Q: The MqsA family antitoxin from Archaea, part of a type II toxin-antitoxin system, offers a site where greasy side chains lie among charged groups and exposed loop backbone. How can an antibody Fv cover the former while satisfying the latter?

The target is: MQEKCQFCGGVVNNKTVSLDLWKKEKLYVFKNVPAKVCEQCGEKYFSSKIYGIIDKLLKEKSKPGETIVVPVISLKKFADEAEAIN

The starting Fv is: VH: EVQLQESGPGLAKPSQTLSLTCSVTGSSITSSNWNWIRKFPGNKLEYMGYILSNGKTYYNPSLKSQISITRDTSKNHYYLQLNSVTTEDTATYYCARTDQFQLIAGVWGTGTTVTVSS VL: DIVLTQSPASLPVSLGQRATISCRASKSVEGFGLNLLHWYQQKPGQPPKPLIYLASFLDSGVPARFSGSGSGTDFTLNIHPVEEEDAATYYCQHGLVGTQTFGGGTKLEIK

A model of the two together, with the target as the first chain:
């Protein structure tokens, strides 16, 4: 029996999602995470097993299977420069 | 990093409408659920209501005839309006965002105190 | 509506001892196989701070001396050993459609 969204009462569907979590200024990306997703508001619900796995991985500083390099570019320099021009 | 900041009048008179603003930075208000909570003298917390990412609102039944929560997505603000206030509405008002993974109110504003008196 | 009853209202505890705080719900707070019950810590002059989510998972940066347990209607927050910085008011909270409420709070005091 499919449960309803806890925030809006909408229908939730089984999907596989990517979950990006920021913890202590680090970004962790969890791929292929099974979830129930509300089609009305987009709220995501995970099983208690998934919560347990992710909680352990974040606390035990597990070695990731892969890493990516993400450039960080600030536009503060350009915003200040654009303002000064006019 | 997501930050929330409440602003409001500080003082209100009985029977007036109380209007508060939550200014949000670091996240779009269309991407999560946003709450209003107040703390009374005596340290009781009351959940007032919330606005969802899709704009739908839910209110505490005890406040339903008085409360309105709205948003302005272009300013990235959401608002609390409480009609016909009494001295019983004296409280510290907080805005807070629901964490989409933990489902807890994970980020809170610093709070703004409103005193309702003659 | 679901009512959350916390006990005790005031809890004096000596440093190094165990503090146990109870939260009882008038109806089950289970959804999606999860206990939708959270714990917050609030110190004077500060907003509430998330402590434990979904009954038993510690929020980031919360010391391991905090733990949460329980299911359905009966929940417990446990602090062992109690430290000076733990003096605060603790609240349980549930979030279900149409009803989100806080418990009445438990003030933890260091003797």
């Amino acid at each position: 029996m499919q449960e309803k969204c806890q925030f809006c009462g909408g229908v939730v569907n089984n999907k596989t999602v990517s979950l990006d979590l920021w913890k202590k200024e680090k970004l962790y990306v969890f791929k292929n995470v099974p979830a129930k997703v509300c089609e009305q508001c987009g709220e995501k619900y995970f099983s208690s097993k998934i919560y347990g796995i992710i909680d352990k991985l974040l606390k035990e500083k597990s070695k990731p299977g892969e890493t990516i390099v993400v450039p960080v570019i600030s536009l503060k320099k350009f915003a200040d420069e654009a303002e000064a021009i006019n | 990093e997501v930050q929330l900041q409440e602003s409001g009048p500080g003082l209100a008179k009985p029977s007036q409408t109380l209007s508060l603003t939550c200014s949000v930075t670091g996240s779009s208000i269309t991407s999560s659920n946003w709450n209003w909570i107040r703390k009374f003298p005596g340290n009781k917390l009351e959940y007032m209501g919330y606005i969802l990412s899709n704009g739908k609102t839910y209110y505490n039944p005890s406040l339903k005839s008085q409360i309105s929560i709205t948003r302005d997505t272009s300013k990235n603000h959401y608002y609390l309006q409480l009609n016909s206030v009494t001295t019983e509405d004296t409280a510290t008002y907080y805005c807070a965002r629901t964490d989409q993974f933990q489902l807890i109110a994970g980020v809170w504003g610093t709070g703004t105190t409103v005193t309702v008196s003659s | 509506d679901i009512v959350l009853t916390q006990s005790p209202a005031s809890l004096p505890v000596s440093l190094g001892q165990r503090a146990t705080i109870s939260c009882r719900a008038s109806k089950s707070v289970e959804g999606f196989g999860l206990n939708l019950l959270h714990w917050y810590q609030q110190k004077p002059g500060q907003p509430p701070k998330p402590l434990i989510y979904l009954a038993s998972f510690l929020d980031s940066g919360v010391p391991a001396r905090f733990s949460g347990s329980g299911s359905g209607t009966d929940f417990t927050l446990n602090i062992h050993p109690v430290e000076e910085e733990d003096a605060a008011t603790y609240y349980c909270q549930h979030g279900l459609v149409g009803t989100q409420t806080f418990g009445g709070g438990t003030k933890l005091e260091i003797k």

A: We can follow the swaps, comparing each variant with the incumbent, the best design so far. All structures and binding effects here come from computation, not experiment. Numbering runs sequentially along each chain.

Q: What comes of isoleucine in place of light Leu34 and histidine in place of light Leu36, both in CDR-L1, with methionine in place of light Phe57 in CDR-L2?

A: A predicted loss. Ile34 adds target Ser47 to its contacts, but His36 loses the packing against target Gln6, and Met57 keeps target Asp55 while releasing Tyr51 and Gly52. Light Tyr53 gains a hydrogen bond to Asp55, whereas heavy-chain bonds to target Phe7, Gln40 and Glu43 disappear. No single swap can be blamed.

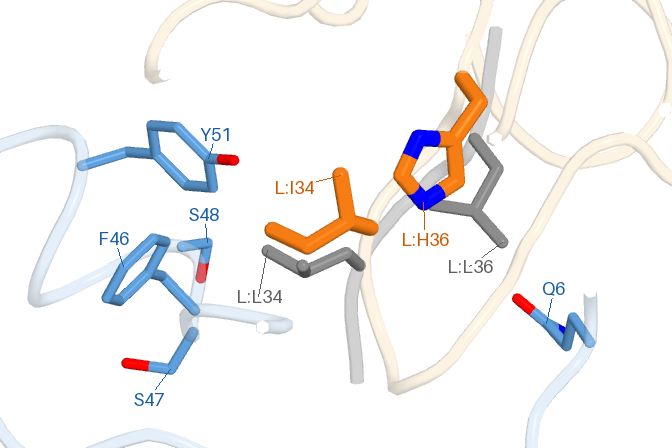
Isoleucine in place of light Leu34 and histidine in place of light Leu36 near target Gln6, Ser48 and Tyr51, with old side chains gray, new ones orange and target residues blue. Throughout, dashed lines are the polar contacts of just the one model drawn; only those that persist from model to model count as bonds in the text.

Q: And histidine in place of heavy Tyr50 in CDR-H2, with isoleucine in place of light Leu96 in CDR-L3?

A: Predicted binding is about level, so the incumbent stays. Histidine preserves tyrosine's hydrogen bond to the backbone of target Phe7 but not its packing, while isoleucine sits more snugly against target Gln6. The changes may offset each other.

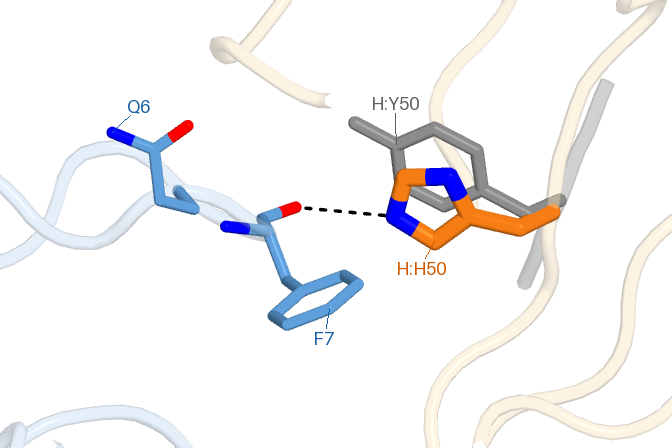
Histidine in place of heavy Tyr50, beside target Gln6 and Phe7.

Q: What about arginine in place of heavy Lys56 in CDR-H2?

A: No appreciable change is predicted. Lysine only grazes target Gln40, whereas arginine lies against it and forms a hydrogen bond. That bond perhaps merely replaces one with water.

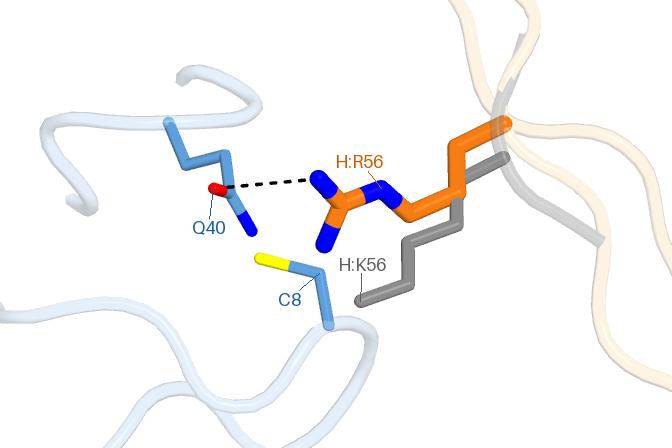
Arginine in place of heavy Lys56, with target Cys8 and Gln40.

Q: And serine in place of that same Lys56?

A: Again a predicted tie, and lysine stays. Serine makes no lasting contact, and heavy Asn54 loses its bond to the backbone of target Gln40. Contacts with Gln40 appear to count for little.

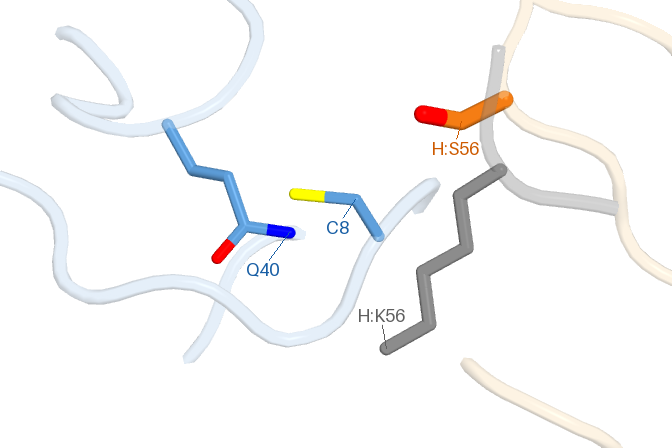
Serine in place of heavy Lys56, with target Cys8 and Gln40.

Q: How about leucine in place of heavy Asn33 in CDR-H1, arginine in place of heavy Gln100 in CDR-H3, and alanine in place of light Leu96?

A: This variant is predicted to strengthen binding and becomes the incumbent. Position 33 trades a hydrogen bond to target Glu43 for packing against target Phe7, which heavy Leu52 and Tyr58 cease to cover. Where glutamine hardly reached, Arg100 forms a salt bridge with Glu43 and also bonds to the backbone of target Cys41. Ala96, like leucine, only brushes target Gln6. Pairing hydrocarbon with ring and charge with charge plausibly helps, though no swap is isolated.

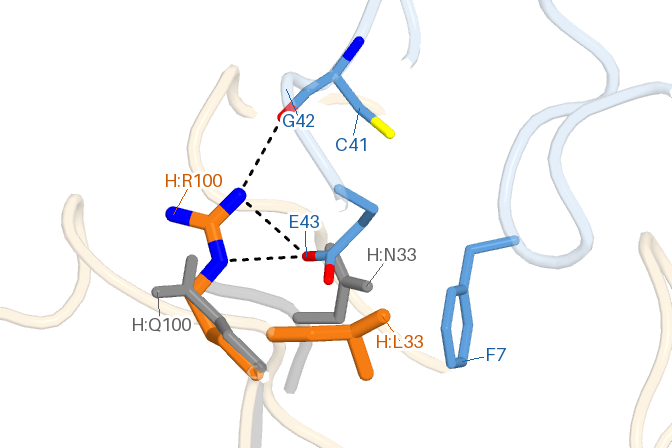
Arginine in place of heavy Gln100 and leucine in place of heavy Asn33, near target Phe7, Cys41 and Glu43.

Q: What follows from leucine in place of heavy Phe101 in CDR-H3, with arginine in place of light Gly31 and glutamine in place of light Gly33 in CDR-L1?

A: A large predicted loss. Phe101 nestles among target Leu19, Leu21, Phe46, Tyr51 and Ile54, and leucine fails to reach Ile54. Arg31 gains packing on target Gln6, while Gln33 just skims target Ser48. Poorer filling or the removal of flexible glycines could be responsible.

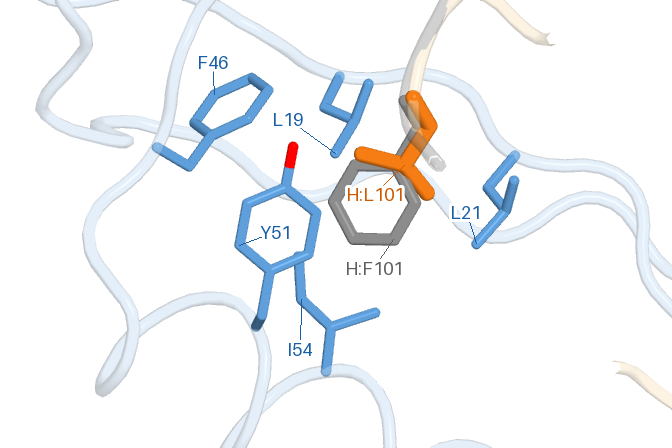
Leucine in place of heavy Phe101, among target Leu19, Leu21, Phe46, Tyr51 and Ile54.

Q: And histidine in place of light Ala96?

A: Predicted binding holds steady, and alanine stays. Either residue scarcely meets target Gln6, suggesting a tolerant position.

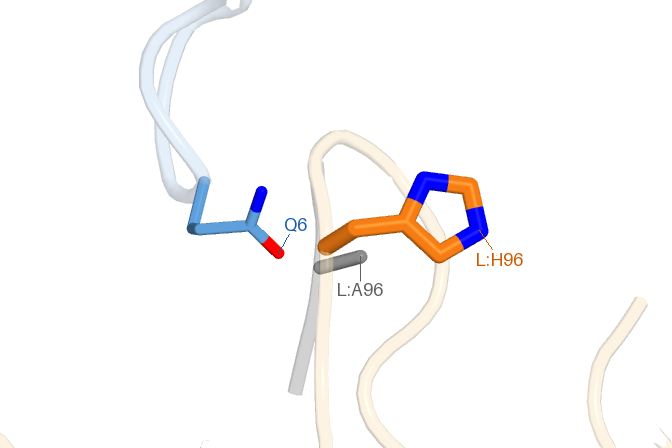
Histidine in place of light Ala96, near target Gln6.

Q: What does isoleucine in place of heavy Phe101 do?

A: It is predicted to weaken binding. Its backbone still bonds to target Tyr51, and it packs against Leu19 and Phe46, but packing with Leu21, Tyr51 and Ile54 goes. Being hydrophobic is apparently not enough without the ring's reach.

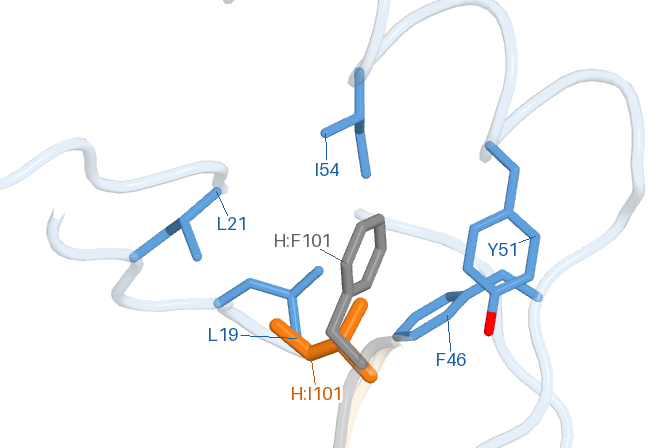
Isoleucine in place of heavy Phe101, among target Leu19, Leu21, Phe46, Tyr51 and Ile54.

Q: What about valine in place of heavy Leu103 in CDR-H3, with tryptophan in place of light Val97 in CDR-L3?

A: That is a far poorer predicted binder. The shorter Val103 loses target Tyr45. Trp97 reaches that ring but gives up packing on target Cys8 and the backbone-to-backbone bond with Gln6. Heavy-chain bonds to the target backbone at Phe7, Cys8 and Gln40 also vanish, so the added bulk may unseat the interface.

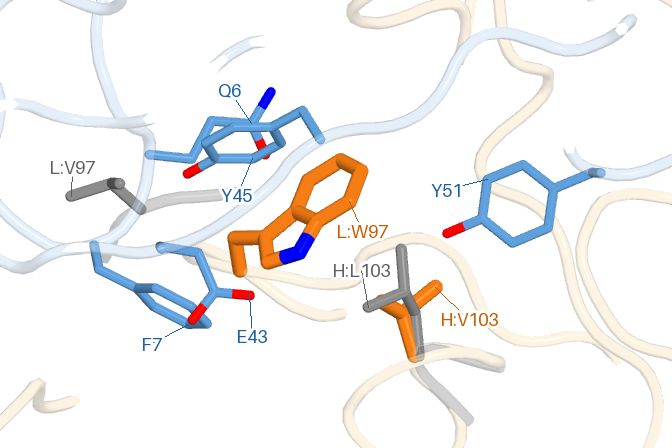
Tryptophan in place of light Val97 and valine in place of heavy Leu103 near target Gln6, Phe7 and Tyr45, with the old binder laid onto the new pose.

Q: And leucine in place of heavy Phe101, by itself?

A: Binding is predicted to diminish sharply. The backbone bond to target Tyr51 survives, but packing against Leu19 and Ile54 does not. This swap therefore suffices for a large loss even with the light-chain glycines intact. The contacts do not explain why leucine fares worse than isoleucine.

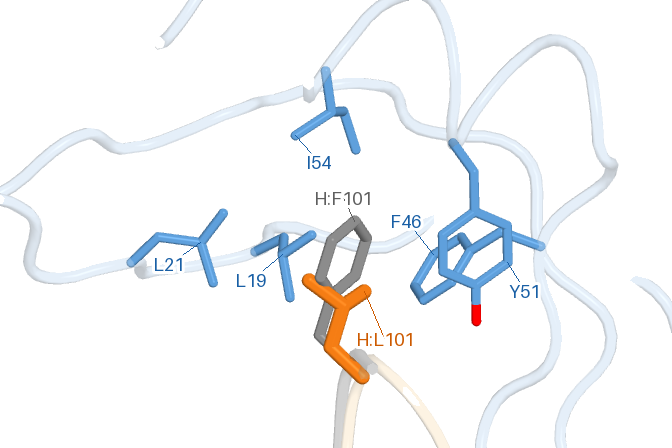
Leucine in place of heavy Phe101, with target Leu19, Leu21, Phe46, Tyr51 and Ile54.

Q: What comes of threonine in place of heavy Leu103, tyrosine in place of light Phe32 in CDR-L1, and arginine in place of light Leu58 in CDR-L2?

A: The predicted loss is large. In the incumbent, Leu103 and Phe32 both rest on target Tyr45, while Leu58 hardly meets the target. Each swap adds polarity, but the variant settles into no reliable modelled arrangement, so contacts cannot supply a reason.

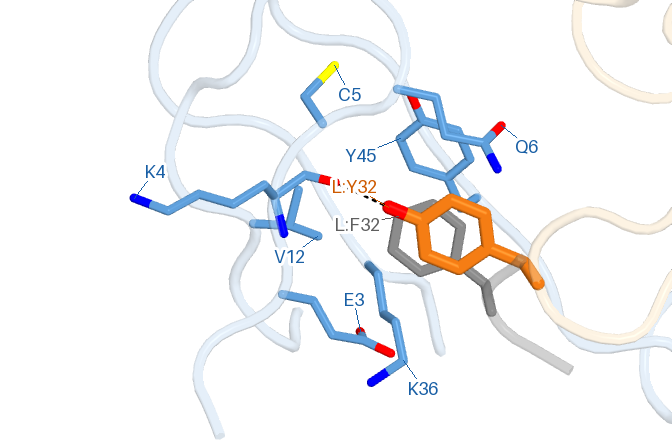
Tyrosine in place of light Phe32, with target Glu3, Val12, Lys36 and Tyr45.

Q: How about asparagine in place of Phe32, serine in place of Ala96 and tyrosine in place of Val97, all in the light chain?

A: Predicted binding is essentially unchanged, and the incumbent stands. Asn32 keeps only target Tyr45 of phenylalanine's broad packing and bonds to the backbone of target Lys4. Ser96 remains marginal. Tyr97 retains the backbone bond with target Gln6, its packing shifting from Gln6 and Phe7 toward Gly9, while heavy Tyr58 loses its bond to target Cys8. Evidently position 97 can accommodate a ring in this combination.

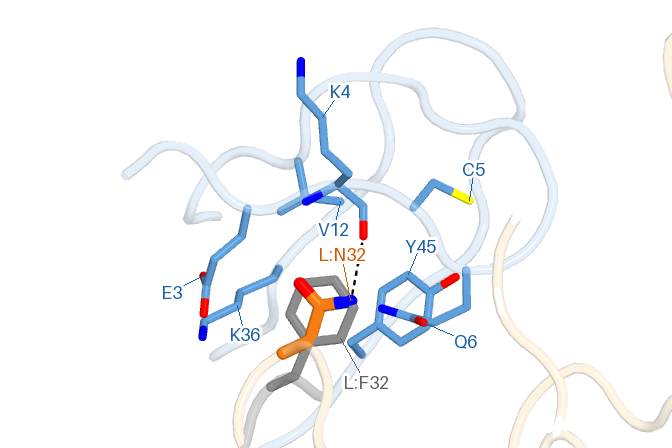
Asparagine in place of light Phe32, near target Glu3, Lys4 and Tyr45.

Q: And leucine in place of light Phe32?

A: It is a better predicted binder and the new incumbent. Leucine keeps the packing on target Glu3, Val12 and Tyr45, dropping Lys4, Lys36 and a backbone bond to Glu3. A smaller nonpolar group may fit more comfortably, but the contacts alone do not explain the gain.

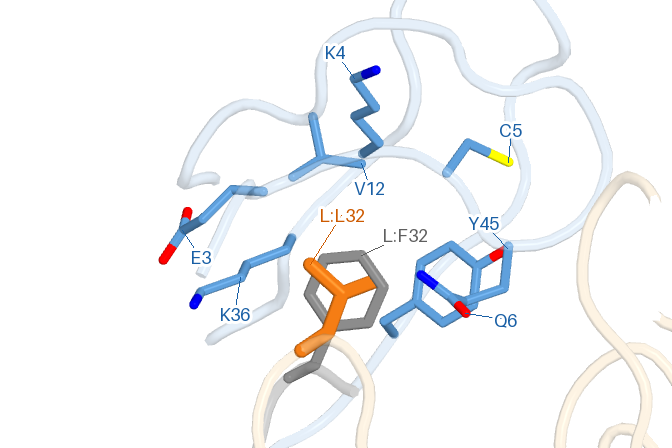
Leucine in place of light Phe32, near target Glu3, Val12 and Tyr45.

Q: What about serine in place of light Leu34, with methionine in place of light Gly95 in CDR-L3?

A: The pair is predicted to boost binding, and both are kept. Position 34 exchanges packing on target Ser48 and Tyr51 for hydrogen bonds to the backbone of Phe46 and Ser48, and neighbouring light Gly33 gains a backbone-to-backbone bond with Ser48. A small hydroxyl-bearing residue may let the loop draw closer. Where glycine offered almost nothing, Met95 leans on target Phe7. Either swap or both could account for the gain.

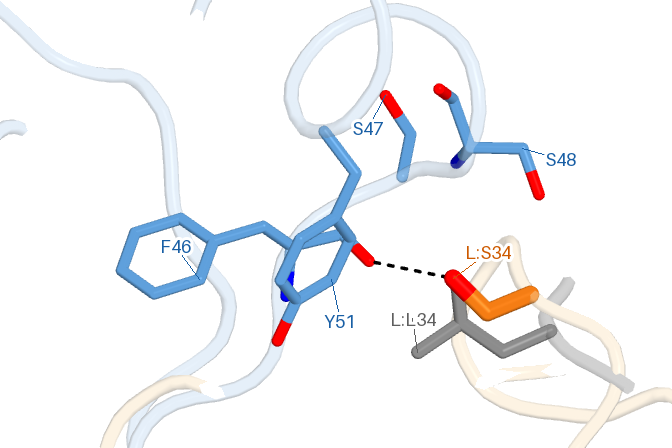
Serine in place of light Leu34, beside target Phe46, Ser48 and Tyr51.

Q: What follows from tyrosine in place of heavy Lys56, tryptophan in place of heavy Phe101 and methionine in place of light Phe57?

A: Together they are predicted to weaken binding. Tyr56 finds no steady partner, Trp101 reproduces phenylalanine's contacts, and Met57 loses target Gly52, although light Val97 picks up target Gly9. Tryptophan could crowd its pocket, or methionine could cover the target helix less well than a flat ring; this variant cannot separate them.

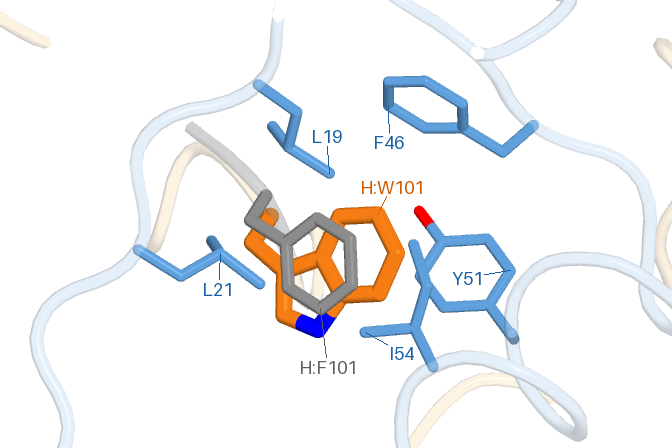
Tryptophan in place of heavy Phe101, among target Leu19, Leu21, Phe46, Tyr51 and Ile54.

Q: And glycine in place of heavy Leu103?

A: That brings a predicted loss. Leucine touches both target Phe7 and Tyr45 in the incumbent, and glycine holds neither, probably leaving a gap. Packing on target Gln6 also passes from light Val97 to light Leu32.

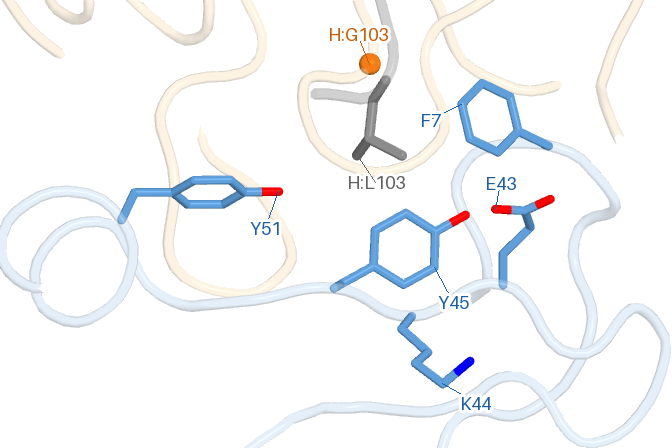
Glycine in place of heavy Leu103, near target Phe7 and Tyr45.

Q: Which design comes out best overall?

A: The one carrying heavy Leu33 and Arg100 with light Leu32, Ser34, Met95 and Ala96. It is a far better predicted binder than the start, with a confidently modelled interface.

Its sequence is: VH: EVQLQESGPGLAKPSQTLSLTCSVTGSSITSSLWNWIRKFPGNKLEYMGYILSNGKTYYNPSLKSQISITRDTSKNHYYLQLNSVTTEDTATYYCARTDRFQLIAGVWGTGTTVTVSS VL: DIVLTQSPASLPVSLGQRATISCRASKSVEGLGSNLLHWYQQKPGQPPKPLIYLASFLDSGVPARFSGSGSGTDFTLNIHPVEEEDAATYYCQHMAVGTQTFGGGTKLEIK

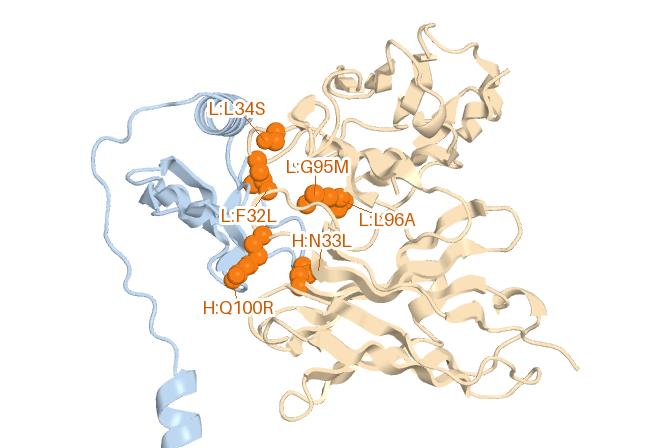
The whole final complex, with the target pale blue, the binder pale orange and side chains that differ from the start as orange spheres.

Q: So what does this target want from a binder?

A: The predictions favor phenylalanine at heavy 101, filling the hydrophobic pocket beside target Tyr51, and leucine at heavy 103, spanning target Phe7 and Tyr45. The favored design surrounds Phe7 with further nonpolar groups at heavy 33 and light 95, and keeps light Phe57 against the helix. It bonds to exposed target backbone through heavy Tyr50 and Tyr58, a small polar residue at light 34, and the main chain of light 97. Leucine is preferred over phenylalanine at light 32. Heavy Arg100 belongs to a favorable combination, although its salt bridge is not among the final contacts.

Heavy 56 and light 96 seem to offer little. The predictions argue against leucine or isoleucine at heavy 101, against shrinking heavy 103, and against combinations that break the hydrogen bond to the backbone of target Phe7.